# Reshaping a minibinder against a Thermoprotei nucleotidyl transferase domain

The target surface covered by this binder combined exposed hydrophobic side chains with a cluster of aspartates and a scattering of other charges, spread across helices, strands and loops. It belonged to a polymerase nucleotidyl transferase domain-containing protein from Thermoprotei.

The target sequence, possibly one domain of that protein: MGETTAEESWHRIVERVASKLAEALEVEAIIVFGSWARSGGGEWSDVDILVISDNVEDIDILERFKLTAEYRSLGADIFVYTFKELANMLEKGNPLAISALVEGVPVRNSERVKKLAEKAKKRYIRKRRVWIDLYRVKLDNST

The starting minibinder, 68 residues long: QPPYYSAEDYIRAHRRIARALAALERGAGPDRERALRETLIYDFMRKYDFSEEEARRAAERAIREFRN

Computed backbone of the complex, before any changes:
């Protein structure tokens, strides 16, 4: 019976996601993010999980939804991208990528994803609901 | 340029897409399929920065492939 804490519950969700996805993909990184990562979550909070795998390069967005659909019933939203896609999203200022890389909790990581997160933390600062791009501010000053 | 300003907006769009696809798999019927198609078009454009043409193709494909 032993009801677990919210932290123990999301660990089990993340472990199930990682184990199941590893049957089909080479998983490079797993990062928990979103409102749960910022506030510590509650028992009824959904878990937002970024998964990085280059194996999805040839898998379009509908097939990626098929791969991850079953985890929604566990309270997990799974976002699967290649490393190149993640880096491009960060460069374009995509707030999901920024939030995951700046505020996310990596439970599996790689050196290149760690370096991308360090870059993101230097470039973006949160101001309420939005991210400010410090490099764009500097570019304006240079012209 | 994404239409969403926060990660939470992206997460909600992802959930709407996932729910729409699940409803198609459960056999939504023609009237509901039309409403789900509009939801998919909107959220594909906003979340994935698809052109209208790309979003329509993705929505039509989703209906075809997920319909029970």
């Amino acid at each position: 019976m032993g009801e677990t804490t919210a932290e123990e519950s999301w660990h089990r969700i993340v472990e199930r996601v990682a184990s199941k996805l590893a049957e089909a993909l080479e998983v490079e990184a797993i990062i928990v993010f979103g409102s749960w990562a910022r506030s510590g979550g509650g028992e009824w909070s959904d878990v937002d999980i970024l998964v990085i795998s280059d194996n999805v390069e040839d898998i379009d967005i509908l097939e990626r939804f098929k791969l991850t659909a079953e985890y929604r019933s566990l309270g997990a939203d799974i976002f699967v991208y290649t490393f190149k896609e993640l880096a491009n999203m960060l460069e374009k200022g995509n707030p999901l990528a920024i939030s995951a890389l700046v505020e996310g909790v990596p439970v599996r990581n790689s050196e290149r994803v760690k370096k991308l997160a360090e870059k993101a933390k230097k470039r973006y600062i949160r101001k309420r609901r939005v991210w400010i791009d410090l490099y764009r501010v500097k570019l304006d000053n240079s012209t | 340029q994404p239409p969403y300003y926060s990660a939470e907006d992206y997460i909600r769009a992802h959930r709407r897409i996932a729910r729409a696809l699940a409803a198609l798999e459960r056999g939504a019927g023609p009237d509901r399929e039309r409403a789900l198609r509009e939801t998919l078009i909107y959220d594909f454009m906003r979340k994935y920065d698809f052109s209208e043409e790309e979003a329509r193709r993705a929505a039509e494909r989703a209906i075809r492939e997920f319909r029970n």

The binder's first helix ran across the target's Leu96, Phe79 and Phe65 and reached the aspartates. Its second and third helices met the target's Ile61, Leu62 and nearby charged residues. Each variant carried substitutions in the binder and was compared with the current lead, the best design up to that point. All structures and binding outcomes were computational predictions, and none was measured.

## p.Ala7Leu/p.His14Asn

The variant p.Ala7Leu/p.His14Asn, with both changes in helix 1, came out behind the starting design in the prediction. The binder's Leu7 rested against the target's Phe33, Leu96 and Ser99, where alanine had only grazed the surface. Asn14 made a hydrogen bond to the target's Asp77 and stayed on Phe79, but lacked histidine's contact with Phe65. Losing the ring may have outweighed the gains, though the two effects could not be separated.

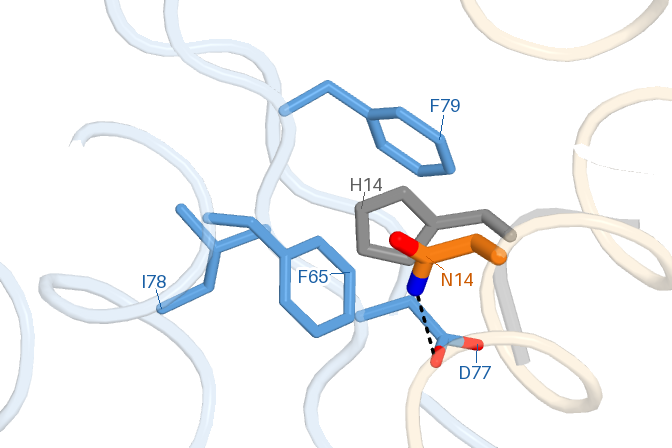
The p.His14Asn substitution beside target Phe65, Asp77 and Phe79, with the old side chain in gray, the new one in orange and target residues in blue. Throughout, dashed lines are the polar contacts of just the one model drawn; the description keeps to bonds found in a majority of the models.

## p.His14Tyr/p.Leu21Phe/p.Tyr48Lys

By the score, p.His14Tyr/p.Leu21Phe/p.Tyr48Lys was far inferior. The binder's His14 and Leu21 had both touched the target's Phe65, while Tyr48 in helix 2 had covered the target's Ile61. The variant could not be placed reliably, so its contacts were unknown. Crowding by larger rings and a charge beside a hydrophobic patch were both possible causes.

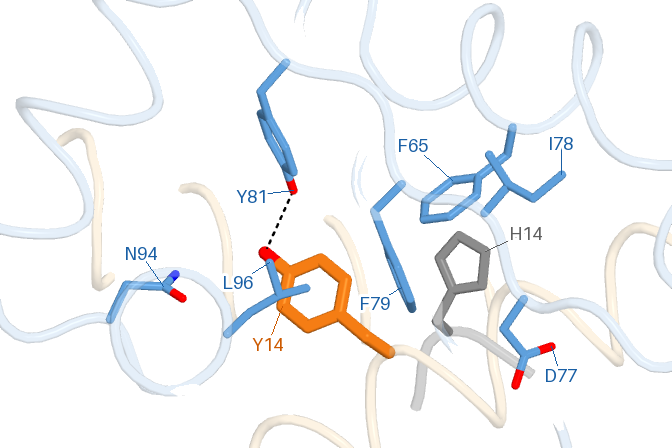
The p.His14Tyr site with target Phe65, Asp77, Phe79 and Tyr81.

## p.Lys47Arg/p.Arg61Asp/p.Ala62Tyr

The combination p.Lys47Arg/p.Arg61Asp/p.Ala62Tyr fell far behind, yielding no dependable model of the complex. The binder's Lys47 had hydrogen-bonded to the target's Tyr81. In helix 3, Arg61 had formed salt bridges with the target's Asp60 and Glu63, and binder Ala62 had sat against target Leu62. Aspartate would face like charges and tyrosine would need much more room, so either might have upset the fit.

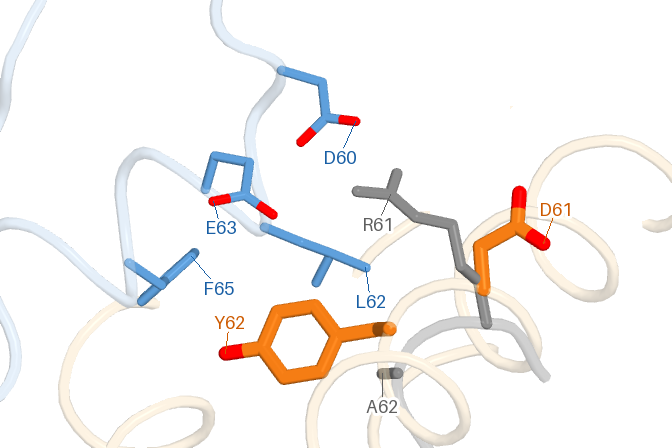
The p.Arg61Asp/p.Ala62Tyr substitutions overlaid on the earlier design's pose, near target Asp60, Leu62 and Glu63.

## p.Ala18Pro

On its own, p.Ala18Pro was far inferior by the score. The binder's Ala18 had touched the target's Phe65 from within helix 1, and with proline there the binding arrangement became uncertain. Proline lacks the backbone amide hydrogen that a helix uses for hydrogen bonding, so it probably distorted this segment.

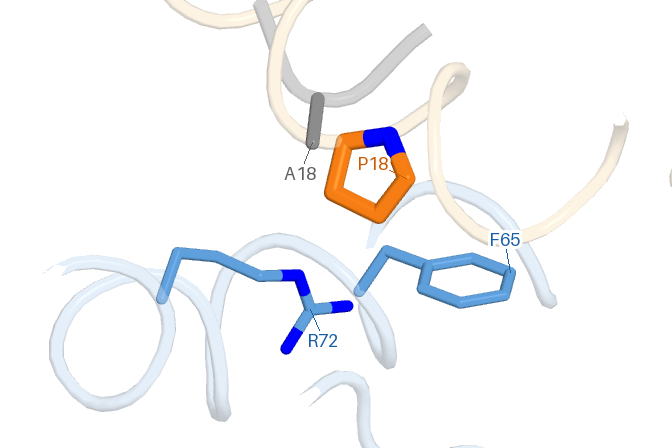
The p.Ala18Pro site beside target Phe65 and Arg72.

## p.Ile11Phe/p.Ala18Pro

The pair p.Ile11Phe/p.Ala18Pro also came out far behind. The binder's Ile11 had lain against the target's Asp48 and Phe79, but no trustworthy placement emerged to show what phenylalanine did. Because the proline alone had caused a large setback, this variant said little about position 11.

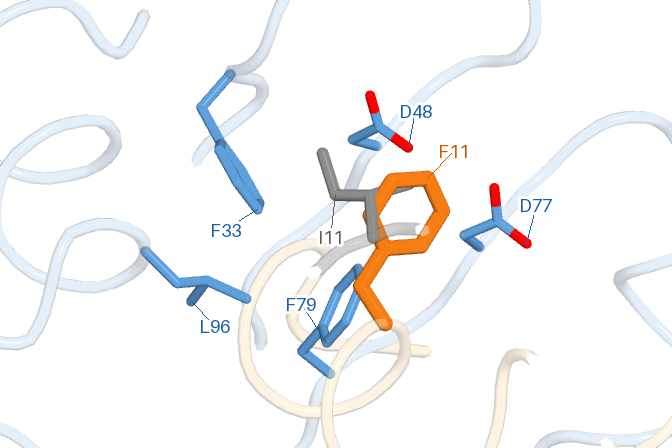
The p.Ile11Phe substitution overlaid on the earlier design's pose, among target Phe33, Asp48, Phe79 and Leu96.

## p.Tyr5Asp/p.Arg15Ala

With p.Tyr5Asp/p.Arg15Ala, the design was far inferior by the score, and its position on the target was unresolved. The binder's loop residue Tyr5 had only brushed the target's Pro95, whereas its Arg15 had formed salt bridges with the target's Asp46, Asp48 and Asp77. Removing the positive charge from that acidic cluster seemed the likelier cause, although it was not tested alone.

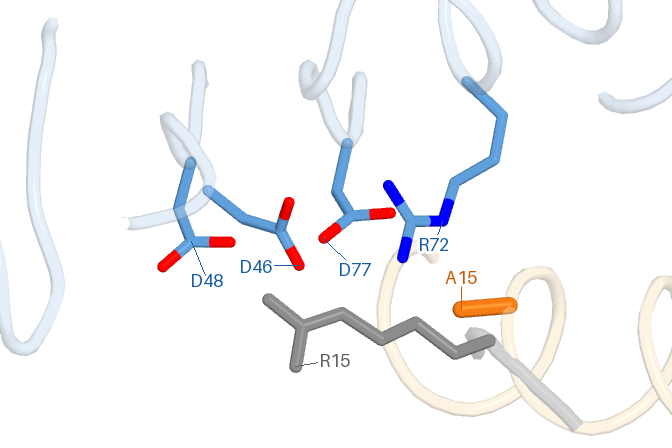
The p.Arg15Ala substitution overlaid on the earlier design's pose, with target Asp46, Asp48, Arg72 and Asp77.

## p.Glu65His

In helix 3, p.Glu65His came out behind in the prediction. The binder's glutamate had made a salt bridge with the target's Lys66 while sitting near the like-charged Glu63. Histidine offered only a hydrogen bond to that lysine, and relief from repulsion apparently did not repay the lost charge pair.

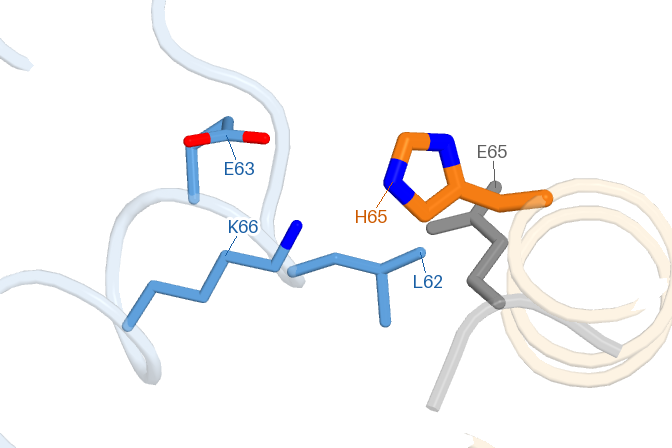
The p.Glu65His site facing target Leu62, Glu63 and Lys66.

## p.Lys47Leu/p.Glu65Met

The variant p.Lys47Leu/p.Glu65Met was superior by the score and became the current lead. The binder's Leu47 gave up the hydrogen bond to the target's Tyr81 and found no lasting partner. Its Met65 lay along the target's Leu62, Glu63 and Lys66. A flexible, uncharged chain can cover leucine and the carbon stems of charged residues without repulsion, which plausibly helped, though Leu47 may also have contributed.

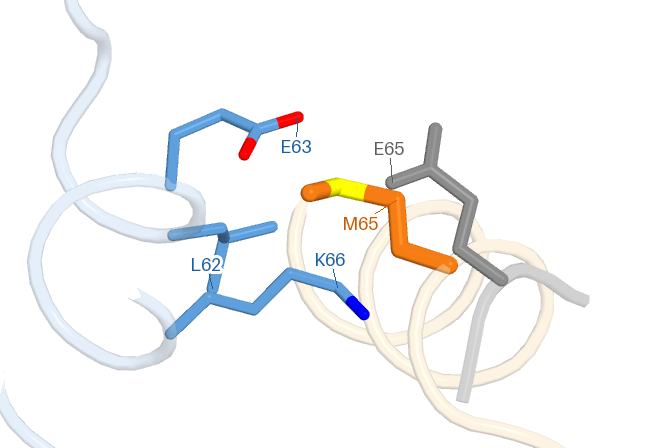
The p.Glu65Met substitution beside target Leu62, Glu63 and Lys66.

## p.Met65Trp

The substitution p.Met65Trp landed far behind the new lead. Tryptophan retained contact with the target's Glu63 but not Leu62 or Lys66, and the binder's distant Ala7 came away from the target's Pro95. The broad, rigid ring seemed unable to follow the surface as methionine had.

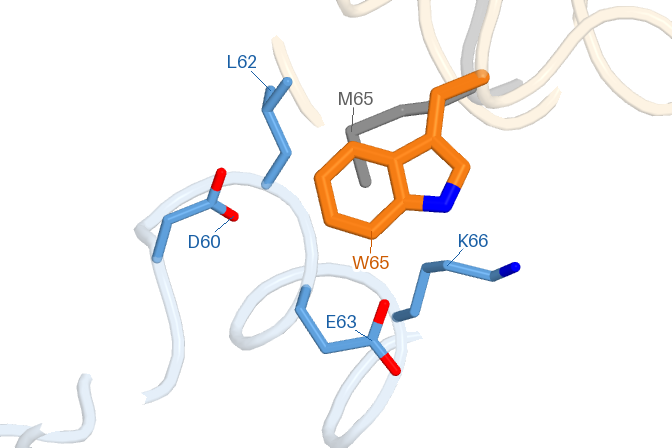
The p.Met65Trp site with target Asp60, Leu62, Glu63 and Lys66.

## p.Ile17Leu/p.Arg19Tyr

Back in helix 1, p.Ile17Leu/p.Arg19Tyr was inferior by the score. Leucine touched the target's Phe65, as isoleucine had. The binder's Arg19 had only skimmed the target's Asp46, while the tyrosine leaned on the target's Arg72 and hydrogen-bonded to it. These apparent gains did not explain the outcome.

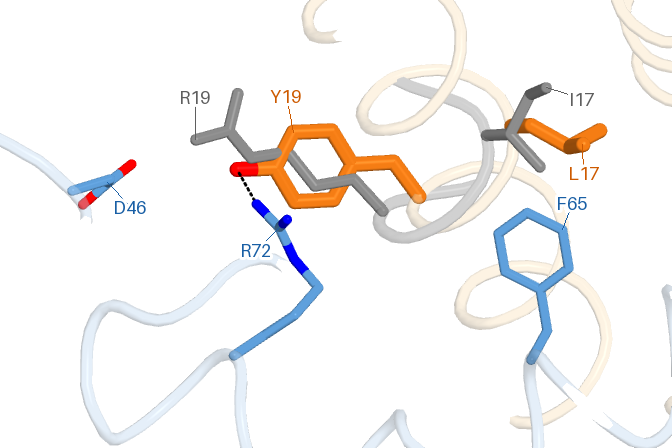
The p.Ile17Leu/p.Arg19Tyr substitutions near target Asp46, Phe65 and Arg72.

## p.His14Asp/p.Phe44Ile

The prediction put p.His14Asp/p.Phe44Ile behind the current lead. The binder's Asp14 gained a salt bridge with the target's Arg72, but set a negative charge beside the target's Asp77, histidine's hydrogen-bond partner in the lead. In helix 2, Ile44 still touched the target's Leu62, while the binder's Arg61 and Met65 lost contact with it. Repulsion, looser packing or both could have been responsible.

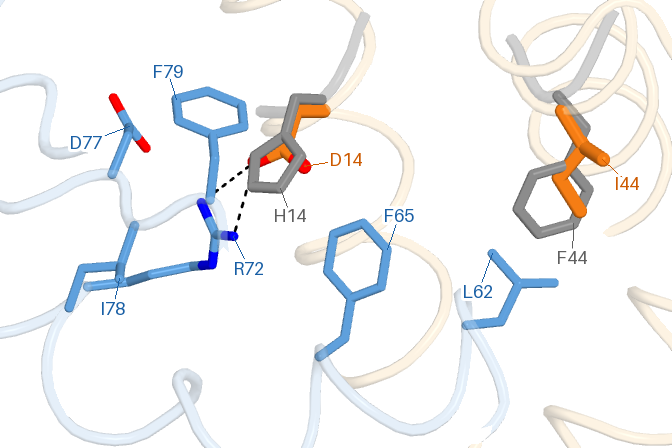
The p.His14Asp/p.Phe44Ile substitutions with target Leu62, Phe65, Arg72, Asp77 and Phe79.

## p.Met65Ala

By the score, p.Met65Ala was far inferior. Alanine scarcely reached the target's Lys66 and no longer met Leu62 or Glu63. As a single change, it showed that the methionine side chain mattered to the prediction, most likely because it was long enough to span this patch.

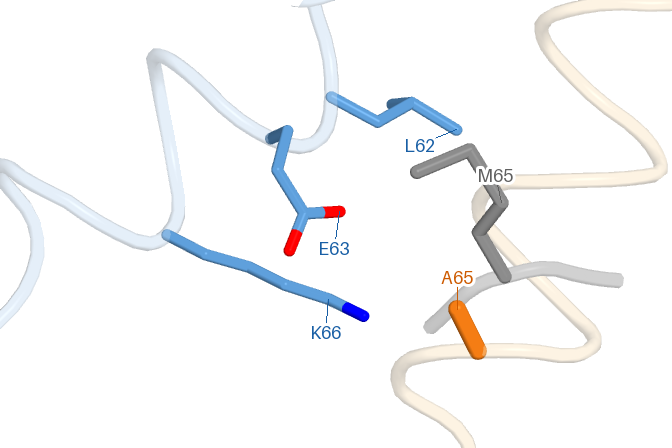
The p.Met65Ala site opposite target Leu62, Glu63 and Lys66.

## p.Tyr4Lys/p.Asp9Glu/p.Ala58Leu

The combination p.Tyr4Lys/p.Asp9Glu/p.Ala58Leu came out ahead, and all three substitutions entered the current lead. Binder positions 4 and 9 had no persistent target contact before or after. In helix 3, Ala58 had just grazed the target's Leu62, whereas leucine settled against both Ile61 and Leu62. Fuller hydrophobic coverage was the most visible explanation, but indirect effects of the other changes remained possible.

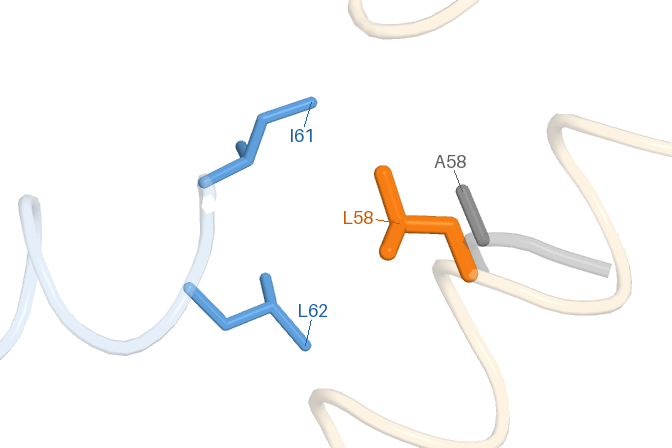
The p.Ala58Leu substitution beside target Ile61 and Leu62.

## p.His14Leu

Tested alone, p.His14Leu was inferior by the score. Histidine had touched the target's Phe65 and Phe79 while hydrogen-bonding to Asp77, and leucine kept only the Phe79 contact. A new hydrogen bond from the binder's Tyr10 to the target's Asn94 did not compensate. The site appeared to favor a side chain combining a flat face with a polar edge.

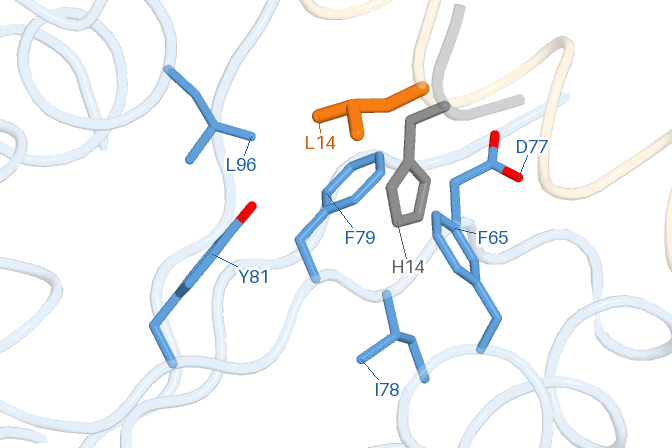
The p.His14Leu site among target Phe65, Asp77, Ile78 and Phe79.

## p.Ala62Val

The substitution p.Ala62Val came out far behind in the prediction. Valine still met the target's Leu62, but the binder's Arg61, Phe50 and Ala18 lost their respective contacts with the target's Leu62, Ile61 and Phe65. In a tight space, the branched side chain may have acted as a wedge, and valine is also less suited to helices than alanine.

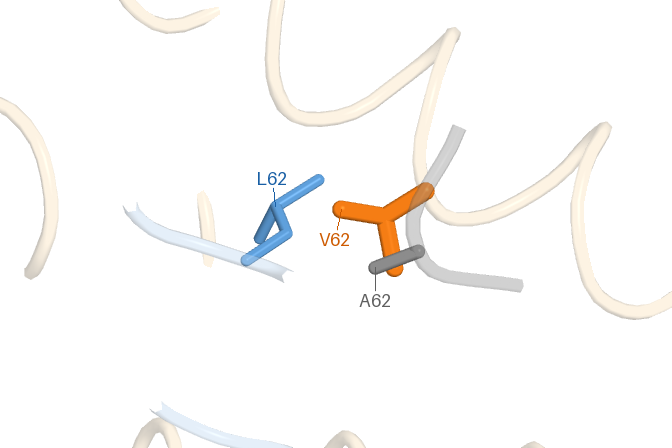
The p.Ala62Val substitution next to target Leu62.

## p.Pro3Ala/p.Tyr10Phe/p.Ile17Met

The variant p.Pro3Ala/p.Tyr10Phe/p.Ile17Met was inferior by the score. The binder's Pro3 and Tyr10 had both rested on the target's Pro95, and neither replacement did. The new phenylalanine lay against the target's Phe79 and Leu96, while methionine preserved the contact with Phe65. Packing around the target's Ile61 and Leu62 also shifted, leaving no single change to blame.

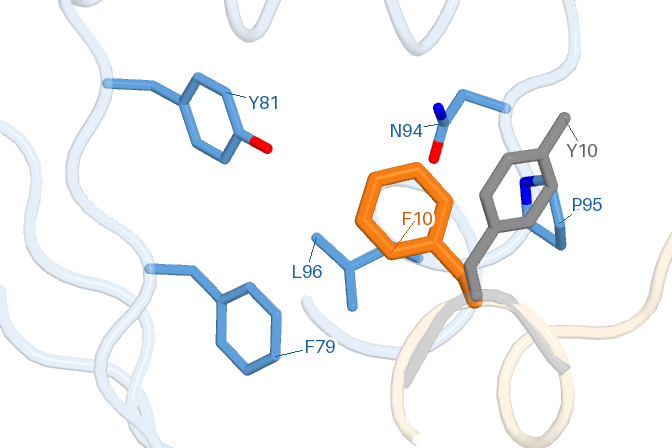
The p.Tyr10Phe site with target Phe79, Asn94, Pro95 and Leu96.

## p.Tyr10Lys

With p.Tyr10Lys, the design came out ahead and became the current lead. Like tyrosine, lysine lay against the target's Pro95 and Leu96, presumably using its long carbon chain. The binder's Arg15 gained a hydrogen bond to the backbone of the target's Asp46, while its Ile11 left the target's Asp48. Helix 1 may have settled differently, but the contacts gave no clear reason for the gain.

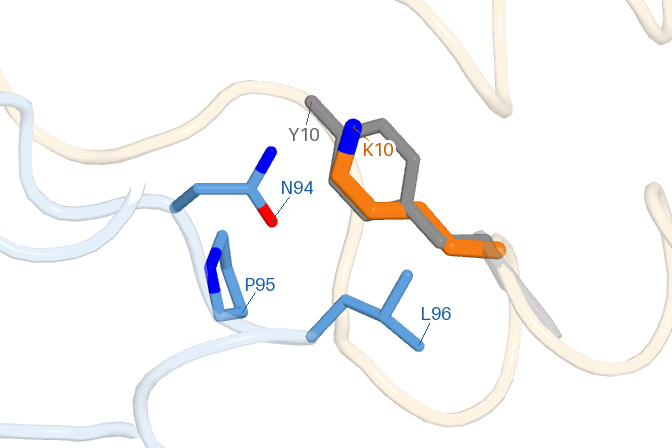
The p.Tyr10Lys substitution beside target Asn94, Pro95 and Leu96.

## p.Ser51Thr

By the score, p.Ser51Thr was about level with the current lead, and it was not kept. Neither side chain at this binder loop position held a steady contact with the target, consistent with a conservative exchange having little effect.

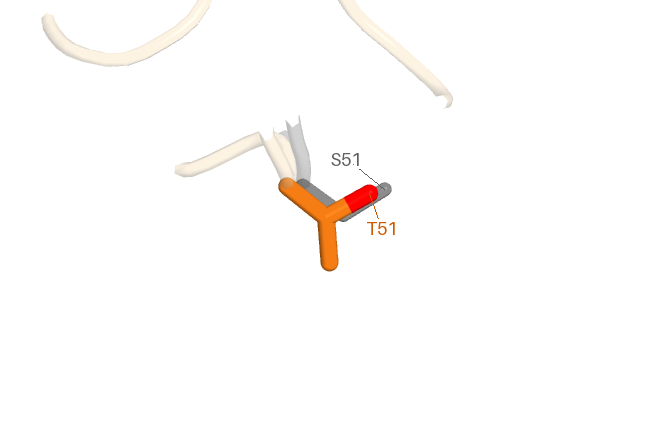
The p.Ser51Thr site, with no target residue near enough to be drawn.

## p.His14Trp/p.Met65Arg

The pair p.His14Trp/p.Met65Arg came out behind in the prediction. Tryptophan spread over the target's Phe65, Phe79 and their neighbors, but lost histidine's hydrogen bonds to Asp77 and the Ile78 backbone. Arginine exchanged methionine's packing for salt bridges with the target's Asp60 and Glu63. Either trade could have cost more than it returned.

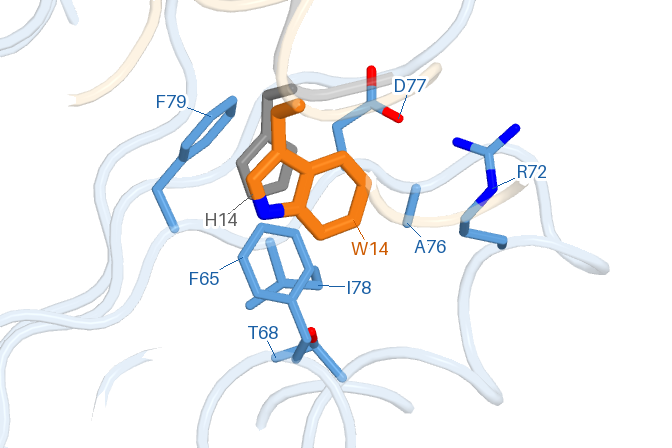
The p.His14Trp site among target Phe65, Arg72, Asp77, Ile78 and Phe79.

## The resulting design

The best design overall carried p.Tyr4Lys/p.Asp9Glu/p.Tyr10Lys/p.Lys47Leu/p.Ala58Leu/p.Glu65Met. It was far superior to the starting design by the score, and its interface was predicted with confidence.

Its sequence: QPPKYSAEEKIRAHRRIARALAALERGAGPDRERALRETLIYDFMRLYDFSEEEARRLAERAIRMFRN

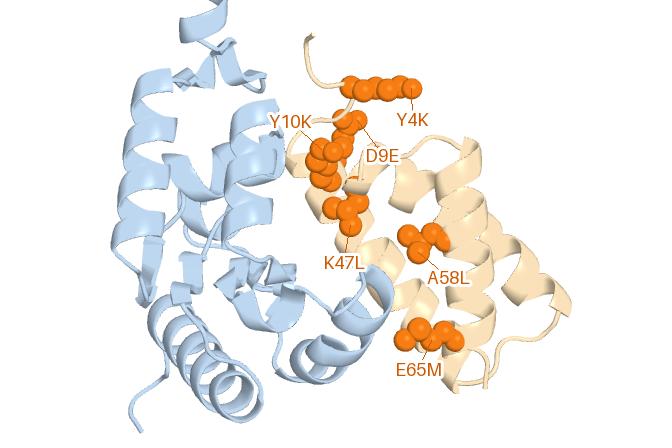
The whole final complex, with the target in pale blue, the binder in pale orange and side chains that differ from the start as orange spheres.

## What this target wanted from a binder

Along helix 1, the predictions favored histidine at binder position 14, where a compact polar ring met the target's Phe65 and Phe79 and hydrogen-bonded to Asp77. Every variant replacing it fell behind, though only leucine was tested alone. The binder's Ile11, Ile17, Ala18 and Leu21 supplied the surrounding hydrophobic surface. Its Arg15 paired with the target's Asp48 and Asp77, and its Glu8 with the target's Arg38 and Arg126. At binder position 10, lysine was preferred to tyrosine.

Around the target's Ile61 and Leu62, the predictions favored closely fitted nonpolar side chains. The binder's Phe44, Tyr48, Phe50 and Leu58 covered this patch, while its Arg61 paired with the target's Asp60. Single substitutions gave clear support to a small alanine at binder position 62 and a long, flexible methionine at 65.

The clearest things to avoid in the binder were proline at 18, added bulk at 62, and either a very short side chain or a large rigid ring at 65. With less certainty, because other changes came along, the predictions also argued against removing Arg15 or placing aspartate at 14 or 61, opposite the target's own negative charges.